# Side-chain swaps in a minibinder against a phage head closure protein

An arginine, offering both a positive charge and a long stem to pack against, stands just past a glycine-rich loop in the phage head closure protein from Devosiaceae. That loop and the nearby strands form the site for a 90-residue minibinder.

Target sequence: MSGDKVPPIGTLTDRVQLKRRESLGDGGGGHRRIYVPLNSVWARVRSLAGRQGTNADGQAVAVSHSVVMRFRSDISAGDRIVYRGRNLDVVSAADLNGRRAYLSCACSETSFTG

Starting binder: SNYPFDPPDFIAEEGENKKTGKTRLLIVGRAKDGEAYAIMQEGDAVSGKYDLLGVVKITIDKNGKITFRKLDPNDPKIRELADAALAFAQ

The two are predicted to dock like this:
């Protein structure tokens, strides 16, 4: 609930990079998930605890972060937000308060492992 | 050669070609020329020796539509870009 409040002016002080999930053919008849860099924006990033969600692939995940930014329509579930080198995969994205002023993203942190 | 990608825009992912057993490396990011690319390489992760499978230029128009254009992997400029990206990924 607290992550869904309209942020006060001047509280979008975290820098994040936005990436859109796309599917790219791999040359062998299959496809690979890629994350195309869009741009960086100012956001409000907050850590969360004890929340569960279902990601864009239907898997149960821990919702670890709330990311609020200025409204945009091109970020949705499955996209990625990079914060201080950490991958925050978007579980859901919603028009905060329905006024098209802010976008609220519930995110699950993922890590790369070799 | 110079580092081709800014670190915040760089993604390197490893996989396997199930038909050959070789390691497949996919690099996606924005290069220093300002353009976005996806670079696919295949080889041996232990030796670090990879062959270039393909390079795709990624274009995002003003409406947010993403398009992909395959580039010639035999073009010396494209191979140079891919080699620099591989060096960064290792």

All structures and binding outcomes here are computed, not measured. Each variant is made from the template, the best design so far, and compared with it. Swaps always refer to binder residues.

## Arg30→Pro

Arg30, on binder strand 2, hydrogen-bonds to the backbone of target Pro37. The proline variant is a weaker predicted hit than the template and is dropped. No reliable pose emerges, perhaps because proline both removes that bond and distorts the strand.

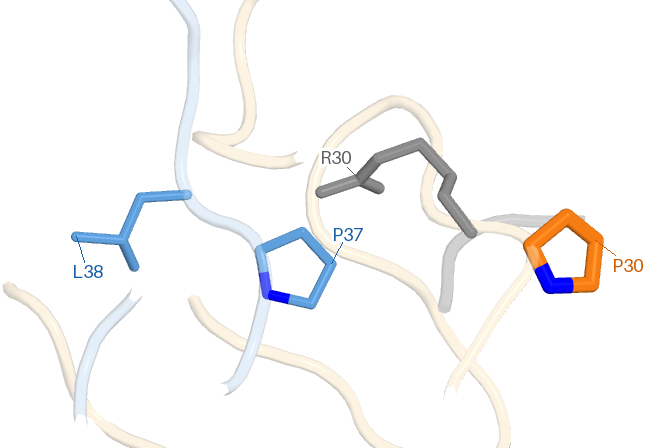
Arg30→Pro laid onto the template's pose, with the old side chain gray, the new one orange, and target Pro37 and Leu38 blue. These views use one predicted model apiece and draw its polar contacts as dashes; a bond that most other predictions lack is treated as absent in the text.

## Leu26→Thr

Leu26, also on strand 2, rests against target Arg32 and Ile34. With threonine in place, the binder is predicted to far outperform the template, and the swap is kept. Thr26 packs against and hydrogen-bonds to target Arg32, which also gains contacts with binder Arg24 and Leu25. Binder Glu13 gains a salt bridge, though Arg30 loses its bond. A small polar side chain probably lets the arginine settle against this strand.

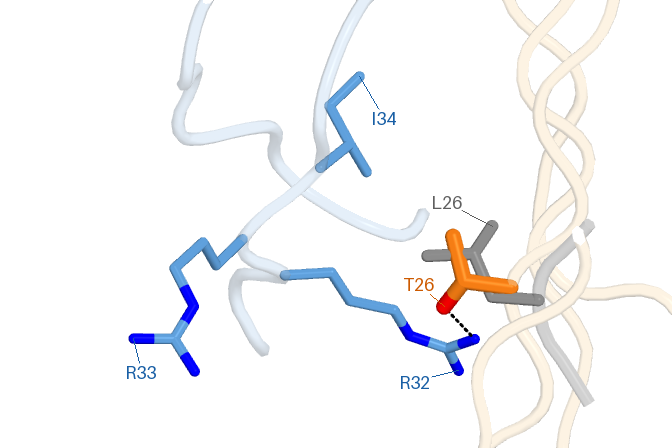
Leu26→Thr beside target Arg32, Arg33 and Ile34.

## Ala36→Leu

Ala36, on strand 3, has no steady contact with the target. The predicted outcome for leucine is a wash, so the template stands. Leu36 reaches target Pro37, but binder Leu53 leaves target Asp26, possibly cancelling the benefit.

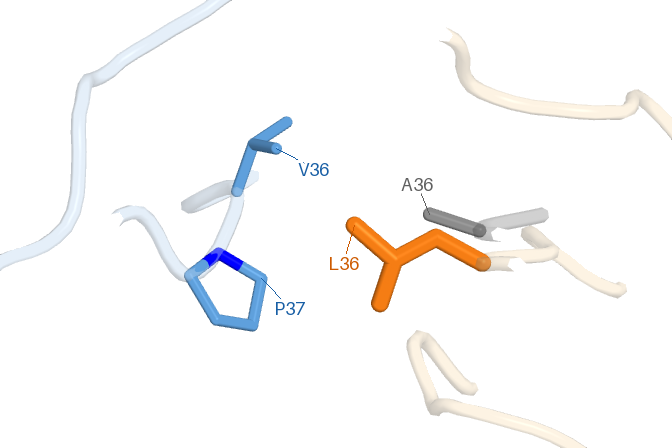
Ala36→Leu beside target Val36 and Pro37.

## Gly54→Gln

Gly54, on strand 4, grazes target Asp26. If you put glutamine here, predicted binding stays put, and glycine is retained. Gln54 bonds to the backbone of target Gly25 and lies against Asp26, while binder Ile11 loses target Lys19. The contacts seem to be traded without net benefit.

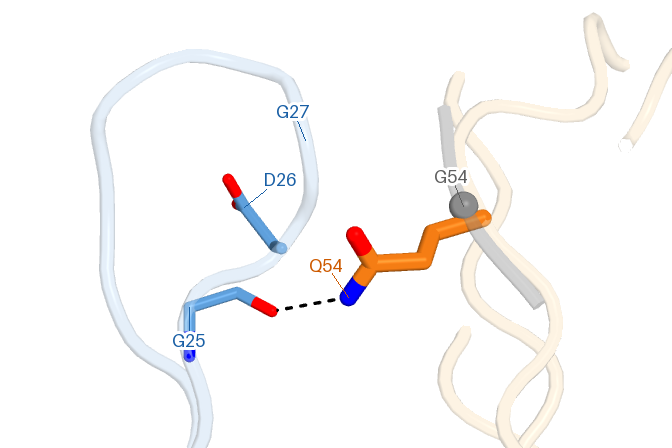
Gly54→Gln beside target Gly25, Asp26 and Gly27.

## Glu13→His

Glu13, on strand 1, forms a salt bridge with target Arg80. With histidine in place, modelled binding is far weaker than for the template. The binder adopts a different pose, with His13 against target Thr110, which suggests that the negative charge helps set its orientation.

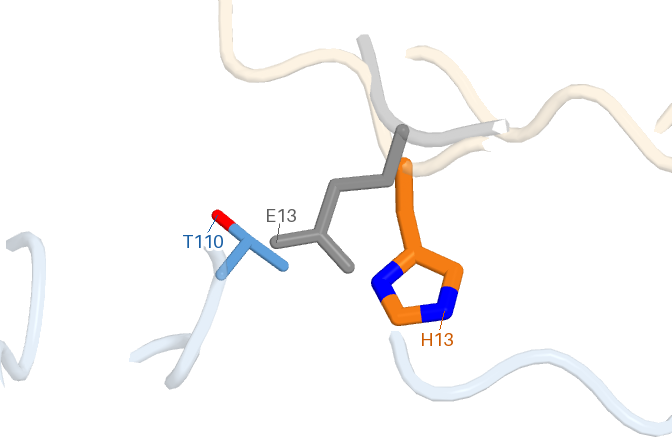
Glu13→His near target Thr110, with the old binder laid onto the new pose.

## Leu53→Val

Leu53, on strand 4, leans on target Asp26. The valine variant is a weaker predicted hit than the template. Val53 only brushes target Arg32, binder Met40 loses target Asp26, and the Glu13 salt bridge disappears. Valine is probably too short to support the target's loop.

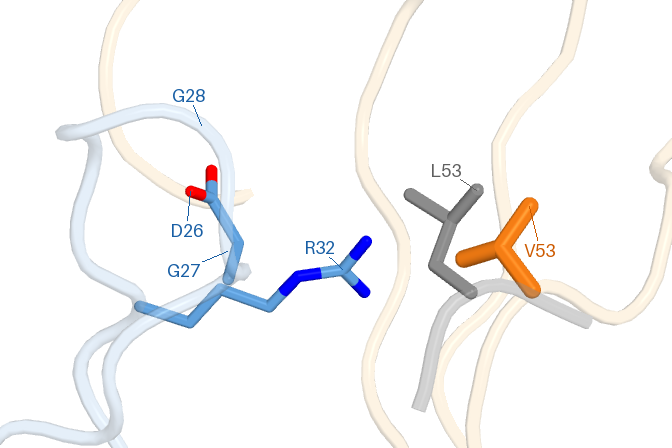
Leu53→Val beside target Asp26, Gly27, Gly28 and Arg32.

## Pro8→Glu/Ile11→Asn

Pro8, in a binder loop, has no steady partner, while Ile11 on strand 1 packs against target Lys19. With both swaps, the binder is predicted to outperform the template and replaces it. Glu8 only skims target Gln17, Asn11 hardly meets Lys19, and binder Thr26 loses its packing against target Arg32. These contacts do not explain the gain, and neither swap can be credited alone.

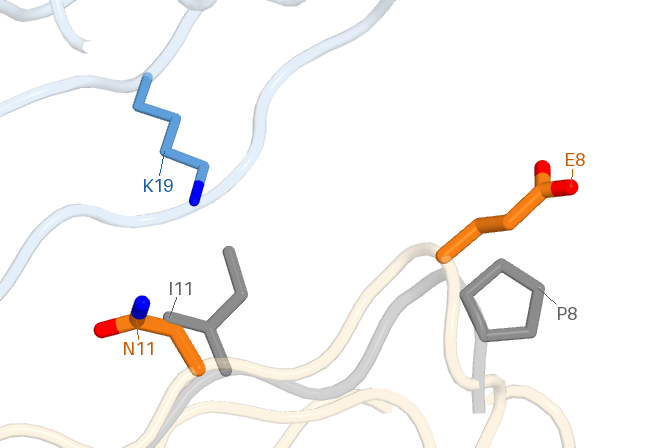
Pro8→Glu/Ile11→Asn with target Lys19.

## Leu25→Tyr/Gln41→Glu

Leu25 on strand 2 and Gln41 on strand 3 both hydrogen-bond to target Arg32 through their backbones. The computed outcome for the pair, relative to the template, is a loss. Tyr25 keeps its bond, Glu41 disengages, and binder Leu53 and Gly54 lose contacts with target Asp26. Either swap could be shifting the sheet against the loop.

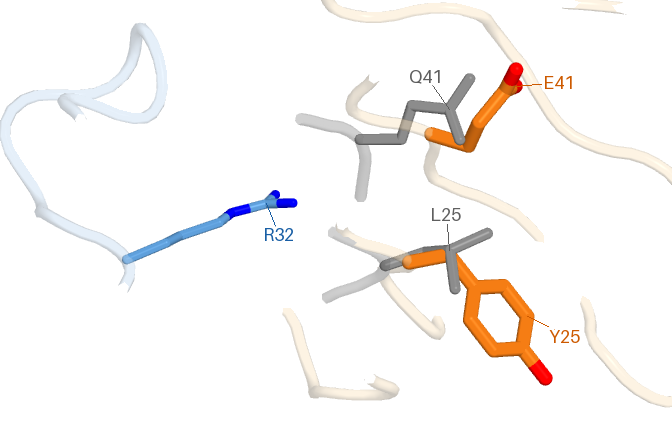
Leu25→Tyr/Gln41→Glu with target Arg32.

## Arg24→Met/Ile60→Glu

Arg24, on strand 2, lies against target Arg32 despite their like charges, and Ile60, on strand 4, against target Val36. If you make both swaps, predicted binding goes down sharply. Met24 keeps the packing, but Glu60 sits near the negative charge of target Asp74, and several contacts with target Asp26 vanish. Exchanging a hydrophobic contact for repulsion is a plausible cause, though the swaps are not tested separately.

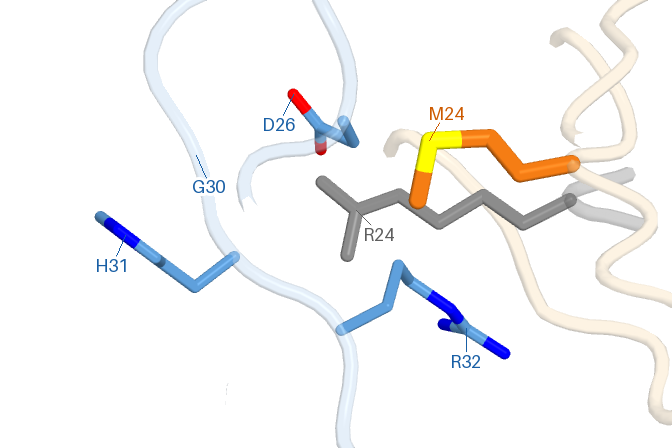
Arg24→Met beside target Asp26, Gly30, His31 and Arg32.

## Met40→Ala

Met40, on strand 3, spans target Leu24, Asp26 and Arg32. With alanine in place, computed binding is far weaker than for the template. Ala40 reaches only Arg32, and the backbone bond between binder Gly54 and target Asp26 is lost. The long, flexible methionine probably fills the space between the two sides of the target's loop.

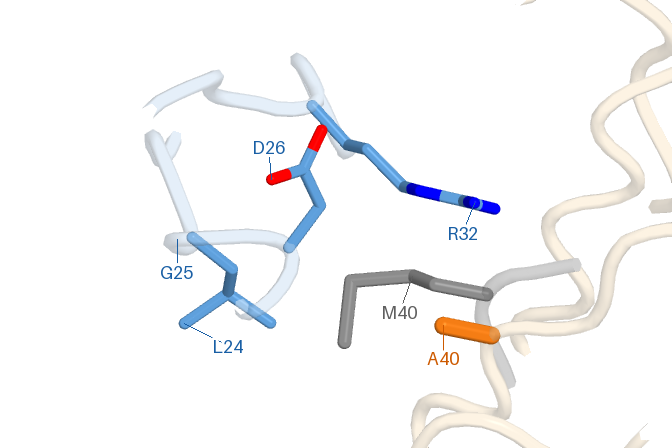
Met40→Ala beside target Leu24, Gly25, Asp26 and Arg32.

## Ala36→Leu, with Glu8 and Asn11 present

Ala36 still lacks a steady contact in the current template. This time the leucine variant is a stronger predicted hit and becomes the template. Leu36 again meets target Pro37, but now no contact is lost, and binder Asp9 gains a hydrogen bond to target Gln17. The value of this hydrophobic contact apparently depends on the surrounding sequence.

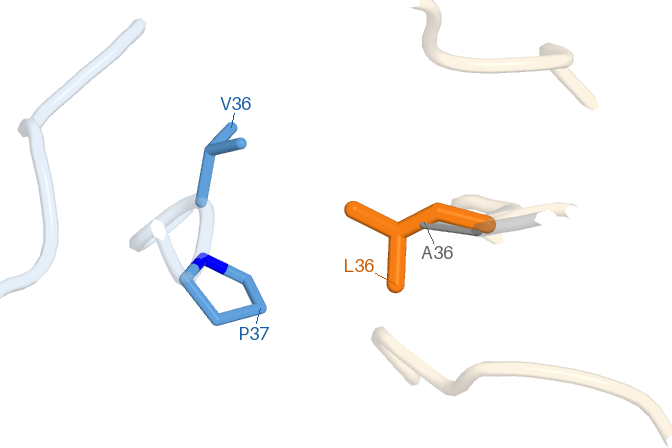
Ala36→Leu with target Val36 and Pro37.

## Arg24→His

Arg24 now bonds to the backbone of target His31 as well as lying against Arg32. With histidine in place, the binder is predicted to match the template, which is retained. His24 keeps only the packing, so losing the bond may be balanced by relief from repulsion.

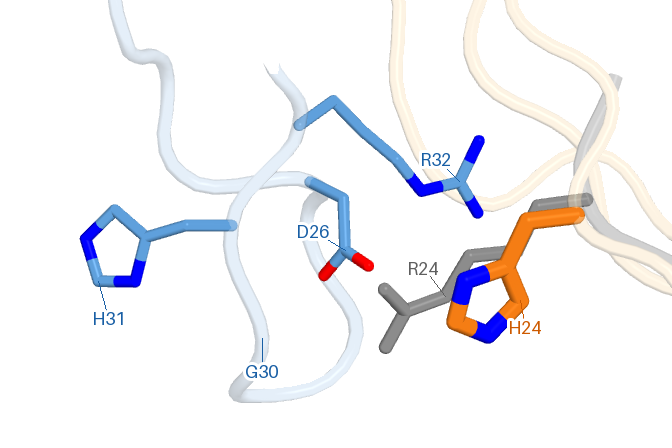
Arg24→His beside target Asp26, Gly30, His31 and Arg32.

## Glu8→Thr/Val56→Met

Glu8 lightly touches target Gln17, and Val56, on strand 4, just reaches target Leu24. The predicted outcome for the pair, against the template, is a loss. Thr8 remains marginal and Met56 packs against Leu24, but binder Leu53 and Gly54 lose their hold on target Asp26. The larger side chain may displace the loop, though an effect of Thr8 cannot be excluded.

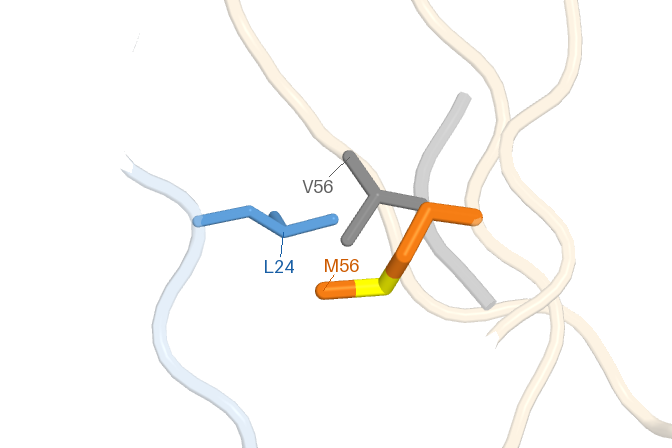
Val56→Met beside target Leu24.

## Gly15→Val

Gly15, on strand 1, makes no lasting target contact. If you swap in valine, modelled binding stays put, and so does the template. Val15 finds no partner either, suggesting that this position lies outside the interface.

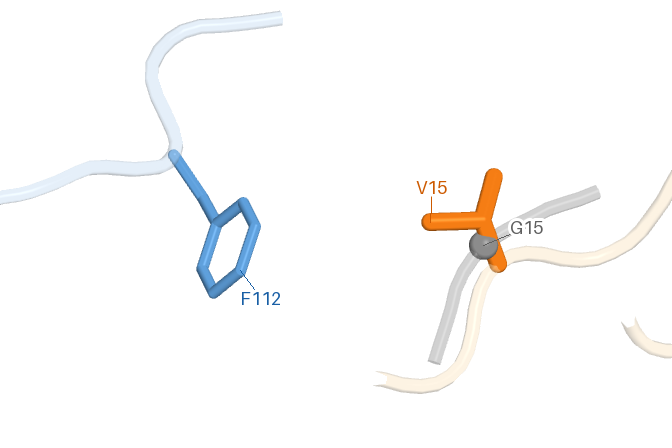
Gly15→Val with target Phe112.

## Leu36→Pro

Leu36 rests on target Pro37. With proline in place, predicted binding is far weaker than for the template. Pro36 still meets that residue, but binder Leu53 and Gly54 lose contacts with target Asp26. Proline lacks a backbone amide hydrogen and probably deforms strand 3, with effects across the sheet.

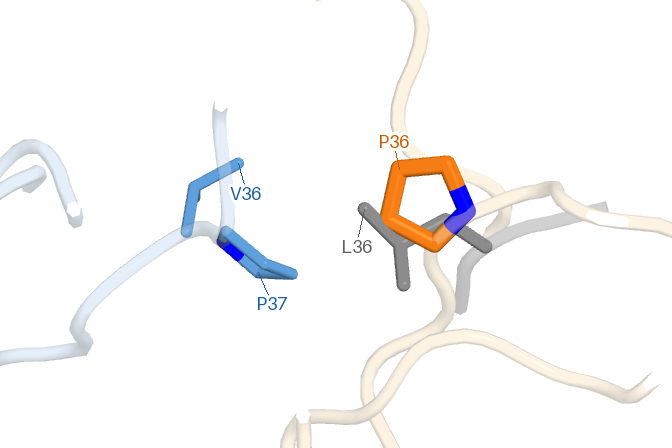
Leu36→Pro beside target Val36 and Pro37.

## Gln41→Lys

Gln41 holds target Arg32 through a backbone hydrogen bond. The lysine variant is predicted to be a comparable hit to the template and is not kept. Lys41 makes the same bond, which likely explains the tolerance.

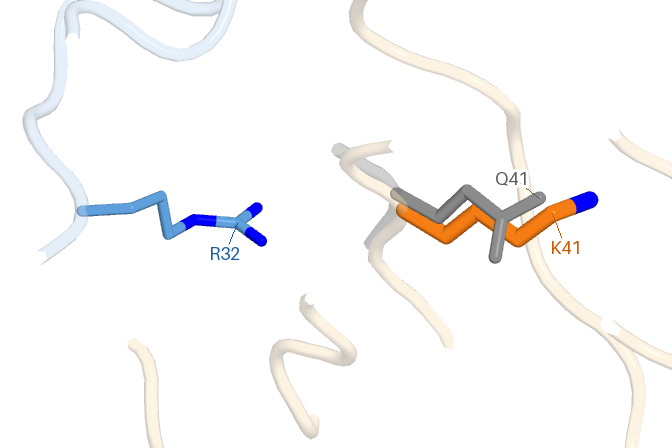
Gln41→Lys beside target Arg32.

## Glu14→Gln/Arg24→Tyr

Glu14, on strand 1, grazes target Phe112, while Arg24 contacts target His31 and Arg32. With both swaps, the binder is expected to match the template, which stands. Gln14 has no steady contact, and Tyr24 lies against Arg32. As with histidine, packing alone seems sufficient at binder position 24.

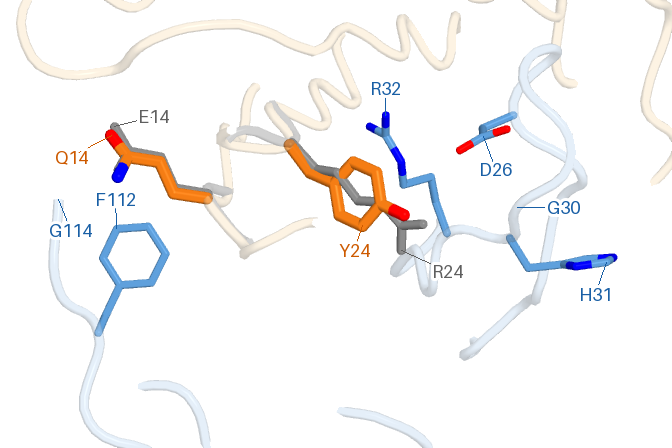
Glu14→Gln/Arg24→Tyr with target residues including Asp26, His31, Arg32 and Phe112.

## Thr26→Gln

Thr26 both hydrogen-bonds to and packs against target Arg32 in this template. The predicted outcome for glutamine is a loss. Gln26 turns instead to target Ile34 and the backbone of Arg33, and binder Leu25, Val28 and Met40 each lose a contact. Since both leucine and glutamine rank below threonine, polarity alone seems insufficient, and the side chain probably must also be short.

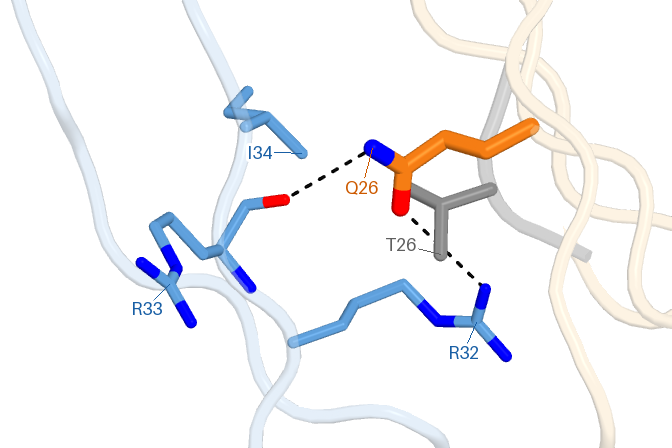
Thr26→Gln beside target Arg32, Arg33 and Ile34.

## Pro8→Glu/Ile11→Asn/Leu26→Thr/Ala36→Leu

The best design carries these four swaps. It is predicted to bind far better than the starting binder, with a confidently modelled interface.

Final binder: SNYPFDPEDFNAEEGENKKTGKTRLTIVGRAKDGELYAIMQEGDAVSGKYDLLGVVKITIDKNGKITFRKLDPNDPKIRELADAALAFAQ

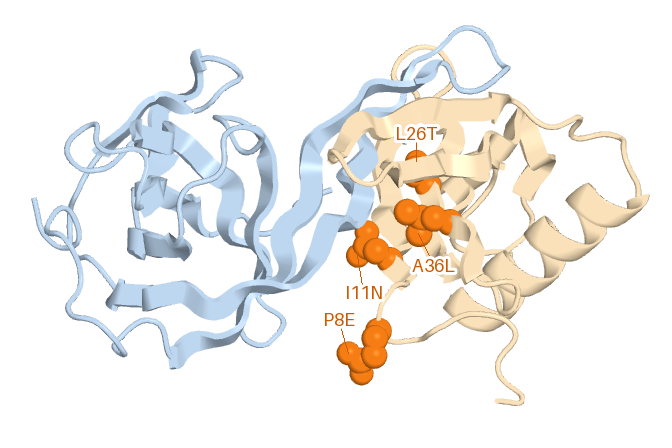
The whole final complex, with the target pale blue, the binder pale orange and side chains that differ from the start as orange spheres.

## What this target wants from a binder

The predictions favor a sheet that holds target Arg32 and the Asp26 loop together. On the binder, that means a short hydrogen-bonding side chain at 26, a long hydrophobic one at 40, leucine's reach at 53, and backbone bonds from 25, 41 and 54. Position 24 accepts arginine, histidine or tyrosine.

Along the target's strands, the favored design uses hydrophobic side chains: binder Val28 on target Ile34, Leu36 on Pro37, Ile58, Ile60 and Ile66 around Val36, and Phe68 on Glu22 and Leu24. Of these binder positions, only 36 is varied alone, and leucine helps there only with Glu8 and Asn11 present.

The predictions also favor keeping binder Glu13. They argue against proline in the strands, shorter side chains at 40 or 53 and, less certainly, negative charge at 60. Every variant that loses the backbone bond between binder Gly54 and target Asp26 is predicted to bind more weakly, even when it gains contacts elsewhere.